A binder that lies against exposed helices has a mixed chemical problem to solve: it must cover nonpolar surface while leaving nearby charged and polar groups with partners, either its own atoms or water. The target here was a nucleotidyltransferase from Gammaproteobacteria, and the site was formed mainly by helices near the two ends of its chain.

Target sequence: MNTKDIRWLQRLDNFSKALAQLDEAMELMRLRQLSRLEKQGVIQAFEDSYELAWNTLKDFLLWQGIEGIIGSRDTIREAFSKGLIEEGQGWMNMLADRNRTSHTYNEETAEAILTNISQQHHALLKALQKVLLARAAEQP

Starting design, a 74-residue minibinder: NMYVDYVRREAKAAGNDLFRIIEILRYIWANRDKFSLEELREIVEIFKKNFAGAPVALSLVESIVRAKERKLAQ

Here is the predicted structure of the unmutated complex.
Amino acid sequence: MNTKDIRWLQRLDNFSKALAQLDEAMELMRLRQLSRLEKQGVIQAFEDSYELAWNTLKDFLLWQGIEGIIGSRDTIREAFSKGLIEEGQGWMNMLADRNRTSHTYNEETAEAILTNISQQHHALLKALQKVLLARAAEQP
Amino acid sequence: NMYVDYVRREAKAAGNDLFRIIEILRYIWANRDKFSLEELREIVEIFKKNFAGAPVALSLVESIVRAKERKLAQ
């Protein structure tokens, strides 16, 4: 079976592309102040990266024979129990911020989420990418 | 060493194709005991040159180097 035909690896590729956009956003934030539009773009890149992250995890768990996982909270719990992620509270904080972005939010809330992305969430997403890429390399 | 030659050749051809990068990583992992520490360090430099946009792949190869260093220090 070709690696590009495996669903969780296709998801990993998409996750990696989304996370690369967030990487660029984090570098830009380090270098200068962002415009209001750019801040919205960072939050969108976070949303995309988070959604692809937990869906990649879910597809990986299904590949390992773990069925019946419903939604991101279940996925995070299973991934934590299997040692695929550490920092379980950090992942729950990320889920909470993702939920905040799915509703109308003011500038104060946006700034708090941007702070959490740069200080906590981005690193958790990068750590997951490393774990999944290692699992891809270790497969026969 | 033909194992390093394979990595050198394939890394040049892979570009930013994640699936090809995964195949190179699989090859390195499967053959990790066939590389000397110096050869693994060369592979780190090959990844720096060819995969600057994929720092996670580099980090994995660096982990393999560290594992080899620990093994040789026993």
């Amino acid at each position: 079976m070709n690696t590009k035909d495996i669903r969780w690896l296709q998801r990993l590729d998409n996750f990696s592309k989304a996370l690369a956009q967030l990487d660029e956003a984090m570098e830009l934030m380090r270098l200068r102040q962002l415009s209001r539009l750019e801040k919205q773009g960072v939050i969108q890149a976070f949303e995309d990266s988070y959604e692809l992250a937990w869906n990649t995890l879910k597809d990986f768990l299904l590949w390992q024979g773990i069925e019946g996982i419903i939604g991101s909270r279940d996925t995070i719990r299973e991934a934590f129990s299997k040692g695929l992620i550490e920092e379980g509270q950090g992942w729950m904080n990320m889920l909470a911020d993702r939920n905040r972005t799915s509703h109308t939010y003011n500038e104060e809330t946006a700034e708090a989420i941007l702070t959490n992305i740069s200080q906590q969430h981005h690193a958790l997403l990068k750590a997951l990418q490393k774990v999944l890429l290692a699992r891809a390399a270790e497969q026969p | 060493n033909m194992y390093v030659d394979y990595v050198r050749r394939e890394a040049k051809a892979a570009g930013n194709d994640l699936f090809r990068i995964i195949e190179i990583l699989r090859y390195i992992w499967a053959n990790r005991d066939k590389f000397s520490l110096e050869e693994l360090r060369e592979i780190v430099e090959i990844f720096k040159k060819n995969f600057a946009g994929a720092p996670v792949a580099l980090s994995l190869v660096e982990s393999i180097v560290r594992a080899k260093e620990r093994k040789l220090a026993q």

The binder faced this site with its second and fourth helices. Each mutant was made from and compared with the baseline, meaning the best design up to that point. All structures and outcomes were computed, and none was checked by experiment.

Changing isoleucine 22 to lysine made predicted binding far weaker. Ile22, in the binder's second helix, had rested against target Leu133 and Ala136, whereas the mutant could not be placed reliably on the target. A charge on that nonpolar patch would probably lose its water without gaining a partner. The starting design remained the baseline.

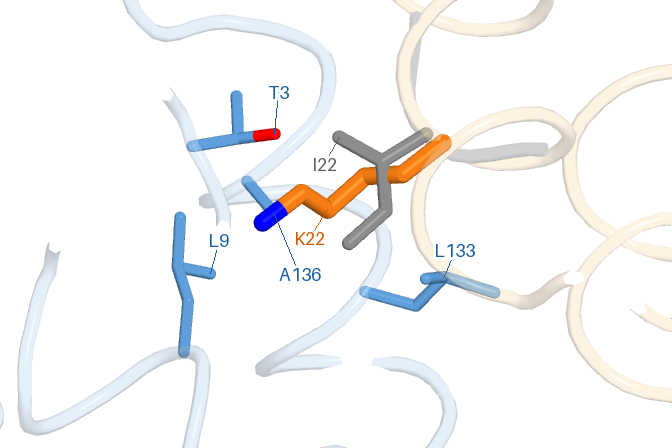
Isoleucine 22 (gray) to lysine (orange), overlaid on the baseline pose, with target Thr3, Leu9, Leu133 and Ala136 in blue. Here and below, any dashes link polar atoms that lie close in one sampled model; the text goes by what most predictions agree on, which may be fewer bonds.

The substitution of arginine 26 to alanine brought a large predicted loss. One turn along the same helix, Arg26 had hydrogen-bonded to the backbone of target Ala136 and lain against Ala137. A methyl group has neither that reach nor a hydrogen-bond donor, which may explain why no dependable pose emerged.

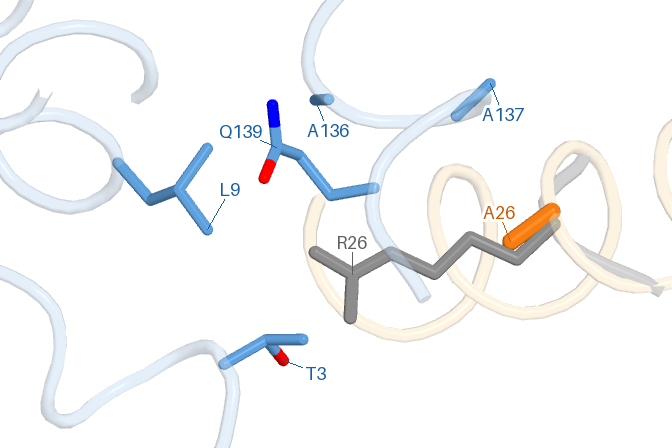
Arginine 26 to alanine, overlaid on the baseline pose near target Ala136, Ala137 and Gln139.

With phenylalanine 19 changed to leucine, predicted affinity stayed about the same. The ring, also on the second helix, had touched target Thr3, Lys4, Leu9, Gln10 and Asp13. Leucine gave up Gln10 but still met Lys4, Leu9 and Asp13 and made a backbone hydrogen bond with Thr3. Aromaticity therefore seemed dispensable, although the baseline kept Phe19.

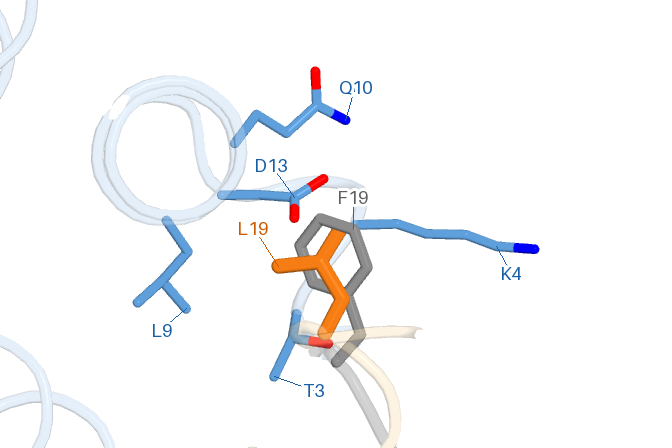
Phenylalanine 19 to leucine, with target Thr3, Lys4, Leu9, Gln10 and Asp13.

The mutant carrying isoleucine 22 to threonine ranked far worse. Packing against target Leu133 and Ala136 gave way to an uncertain pose. Threonine branches at the beta carbon as isoleucine does, but is smaller and polar, so branching alone apparently could not replace the nonpolar bulk.

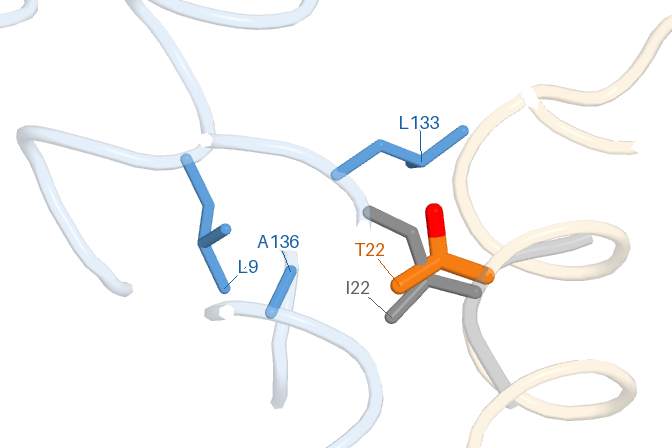
Isoleucine 22 to threonine, overlaid on the baseline pose beside target Leu9, Leu133 and Ala136.

Predicted affinity decreased on changing phenylalanine 19 to tryptophan. The indole kept the contacts with target Thr3, Lys4, Leu9 and Gln10 but missed Asp13, suggesting that the larger ring fitted this surface less well.

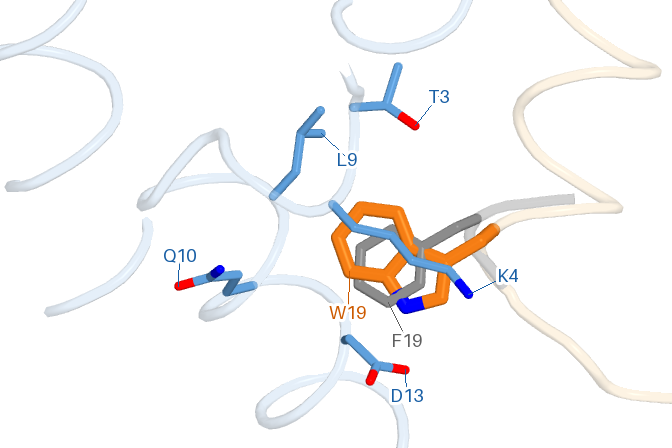
Phenylalanine 19 to tryptophan, with target Thr3, Lys4, Leu9, Gln10 and Asp13.

Changing leucine 58 to threonine gave a large predicted gain. Neither residue, in the binder's fourth helix, touched the target consistently, so direct contacts did not explain the result. An effect on how that helix sat was possible but unproven. Thr58 entered the baseline.

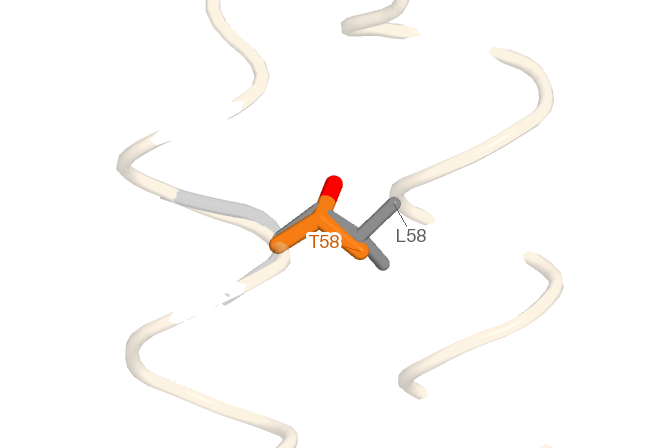
Leucine 58 to threonine, with no target residue near enough to be drawn.

The substitution of leucine 60 to aspartate was computed to be highly unfavorable. From the fourth helix, Leu60 had covered target Leu133 and Ala134. The mutant bound in a different modelled pose, with Asp60 hydrogen-bonded to the backbone of target Leu37. The cost of burying a carboxylate probably disfavored the original arrangement.

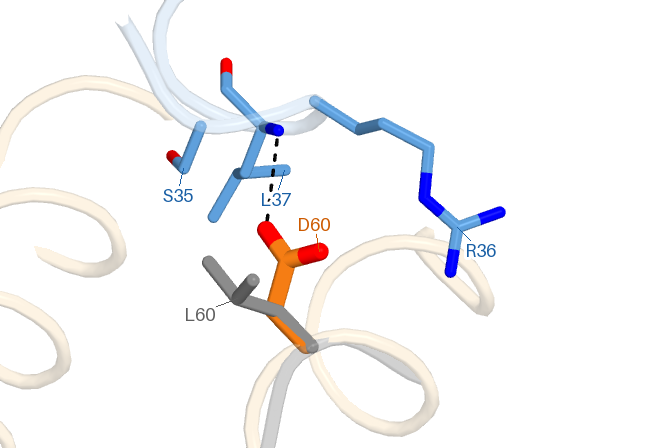
Leucine 60 to aspartate, with the earlier binder overlaid on the new pose near target Ser35, Arg36 and Leu37.

When phenylalanine 19 was changed to isoleucine, predicted binding became much weaker. Contacts with target Thr3, Lys4 and Leu9 survived, but Asp13 was lost, as were the hydrogen bonds from binder Glu23 to target Thr3 and from binder Ser59 to target Lys130. Because its isomer leucine had been tolerated on the earlier baseline, isoleucine's shape was a likelier cause than its size.

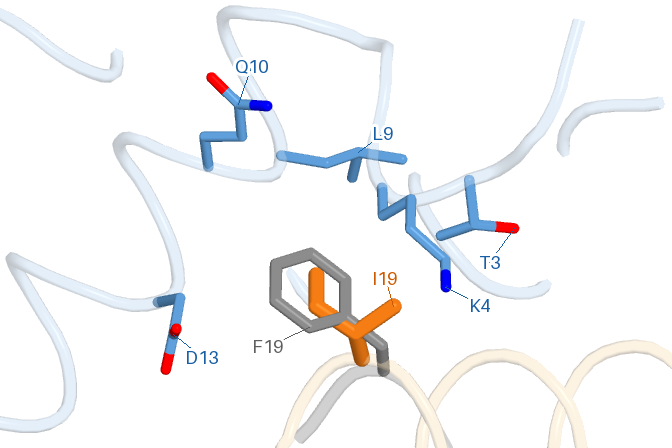
Phenylalanine 19 to isoleucine, with target Thr3, Lys4, Leu9, Gln10 and Asp13.

Changing arginine 26 to valine sharply decreased predicted affinity. In this baseline Arg26 hydrogen-bonded to target Thr3 as well as to the Ala136 backbone, and touched Ala137. Valine, like alanine, left the binder's placement unresolved, consistent with a need for a long side chain with a polar tip.

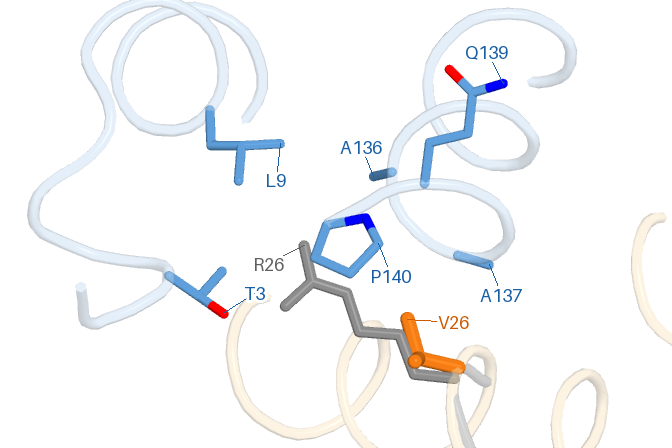
Arginine 26 to valine, overlaid on the baseline pose near target Thr3, Ala136 and Ala137.

The substitution of leucine 25 to tryptophan produced a large predicted loss. Leu25, on the second helix, had leaned on target Leu133, and the mutant yielded no trustworthy complex. The indole may have been too bulky for the space.

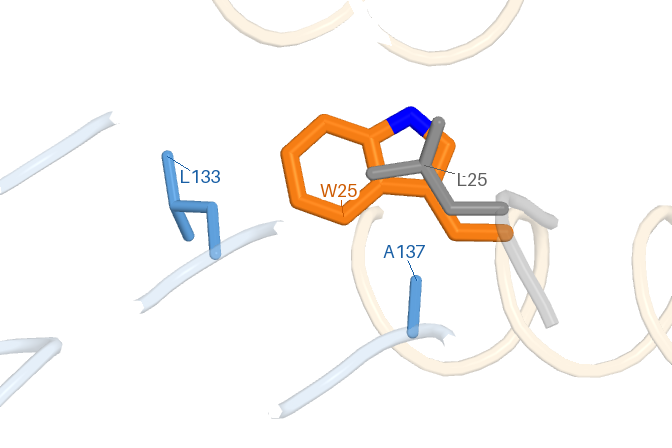
Leucine 25 to tryptophan, with target Leu133 and Ala137.

With serine 59 changed to glutamine, the design ranked worse. Ser59, on the fourth helix, had nestled against target Lys130 and hydrogen-bonded to it, while glutamine only grazed it. The longer side chain presumably carried its polar group out of position.

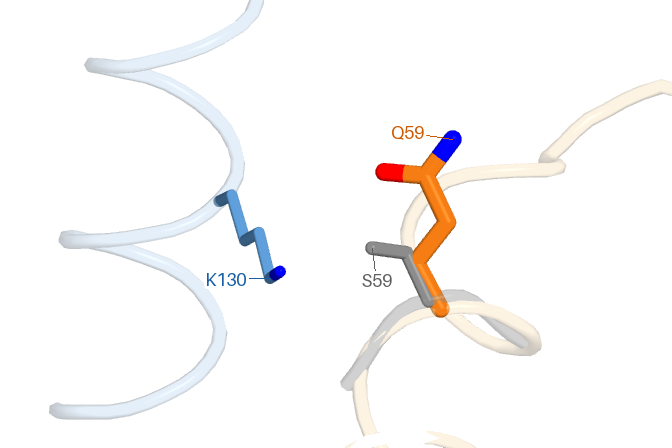
Serine 59 to glutamine, beside target Lys130.

Changing leucine 18 to isoleucine left predicted binding essentially unaltered. This second-helix residue lost its contact with target Leu12 but kept Asp13, so the Leu12 contact appeared to contribute little. Leu18 was retained.

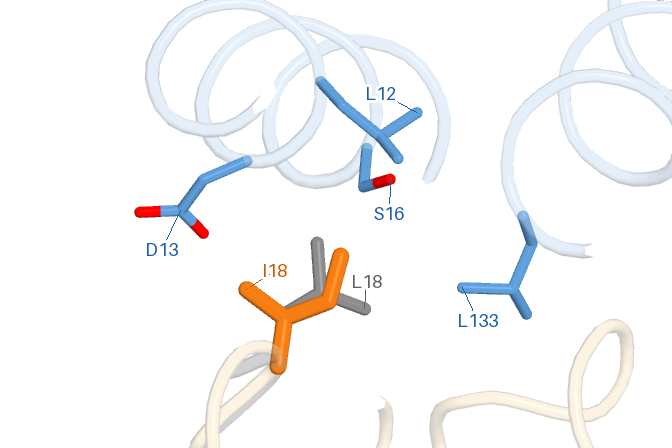
Leucine 18 to isoleucine, with target Leu12, Asp13, Ser16 and Leu133.

The substitution of serine 63 to threonine was computed to be roughly neutral. Both residues hydrogen-bonded from the fourth helix to target Lys130, and the extra methyl group seemed to add nothing. The baseline was unchanged.

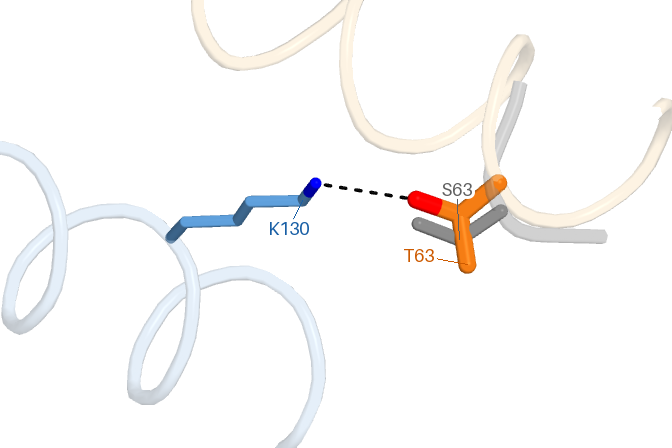
Serine 63 to threonine, beside target Lys130.

The mutant carrying leucine 25 to histidine ranked far worse. Histidine touched target Leu133 just as leucine had, so the contacts alone gave no explanation. Taken with tryptophan, the result suggested that a flat ring with polar nitrogen suited this position less than an aliphatic chain did.

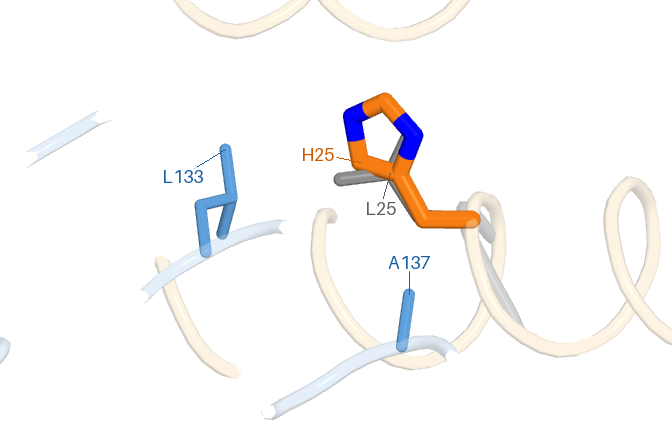
Leucine 25 to histidine, with target Leu133 and Ala137.

Predicted affinity increased on changing alanine 57 to phenylalanine. Ala57, on the fourth helix, had scarcely reached target Leu133, whereas the ring lay against it. Binder Arg26 also gained a hydrogen bond to the backbone of target Gln139. These additions apparently outweighed the packing lost between binder Leu25, Val56 and Ser59 and target Leu133, Gln129 and Lys130, respectively. Phe57 joined Thr58 in the baseline.

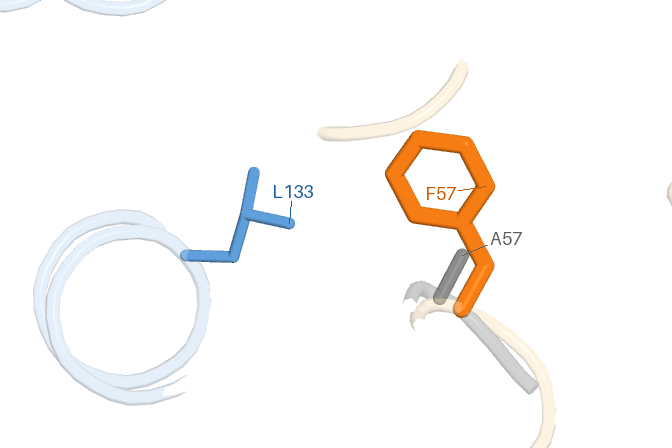
Alanine 57 to phenylalanine, beside target Leu133.

Changing isoleucine 22 to asparagine weakened predicted binding greatly. Where Ile22 had met target Leu133 and Ala136, the amide left the binder without a well-defined pose. As with lysine and threonine, polarity on a nonpolar patch was the likely cause.

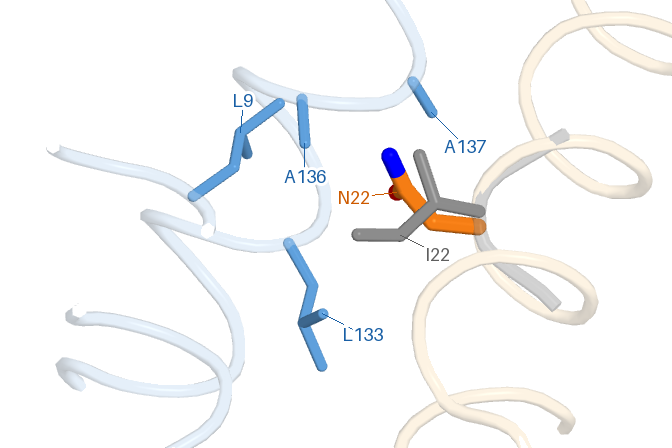
Isoleucine 22 to asparagine, overlaid on the baseline pose near target Leu9, Leu133, Ala136 and Ala137.

With serine 63 changed to aspartate, predicted binding was stronger. In this baseline Ser63 made only marginal contact with target Lys130, and aspartate formed a salt bridge to it. The charge pairing probably more than repaid the loss of the hydrogen bond from binder Arg26 to the target Gln139 backbone. Asp63 was kept.

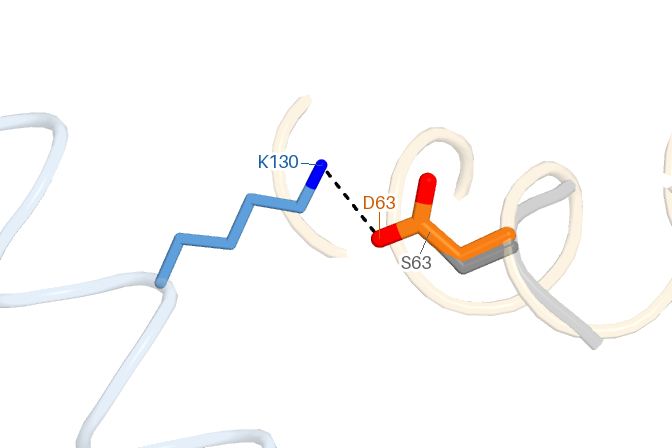
Serine 63 to aspartate, beside target Lys130.

The best design of the series thus combined Phe57, Thr58 and Asp63. It ranked far better than the starting design, and its interface was predicted with confidence.

Final sequence: NMYVDYVRREAKAAGNDLFRIIEILRYIWANRDKFSLEELREIVEIFKKNFAGAPVFTSLVEDIVRAKERKLAQ

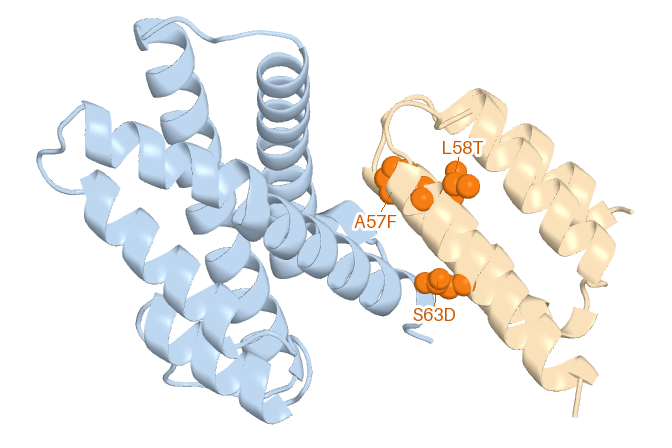
The whole final complex, with the target in pale blue, the binder in pale orange and the side chains that differ from the start as orange spheres.

The predictions favored a binder that surrounded target Leu133 with nonpolar side chains: Ile22 from the second helix, and Val56, Phe57 and Leu60 from the fourth. At binder position 19, they favored phenylalanine or leucine, which spanned the target surface from Thr3 to Asp13. They preferred leucine at position 25, although it no longer touched Leu133 in the final design, and threonine at position 58, for reasons the contacts did not reveal.

Around that nonpolar center, the favored polar groups were those of suitable length and charge. Binder Arg26 reached the backbone of target Ala136, while the short Ser59 and the acidic Asp63 engaged target Lys130. The choices to avoid in the binder, according to the predictions, were polar or charged residues at 22, aspartate at 60, short nonpolar residues at 26, tryptophan or histidine at 25, isoleucine or tryptophan at 19, and the longer glutamine at 59.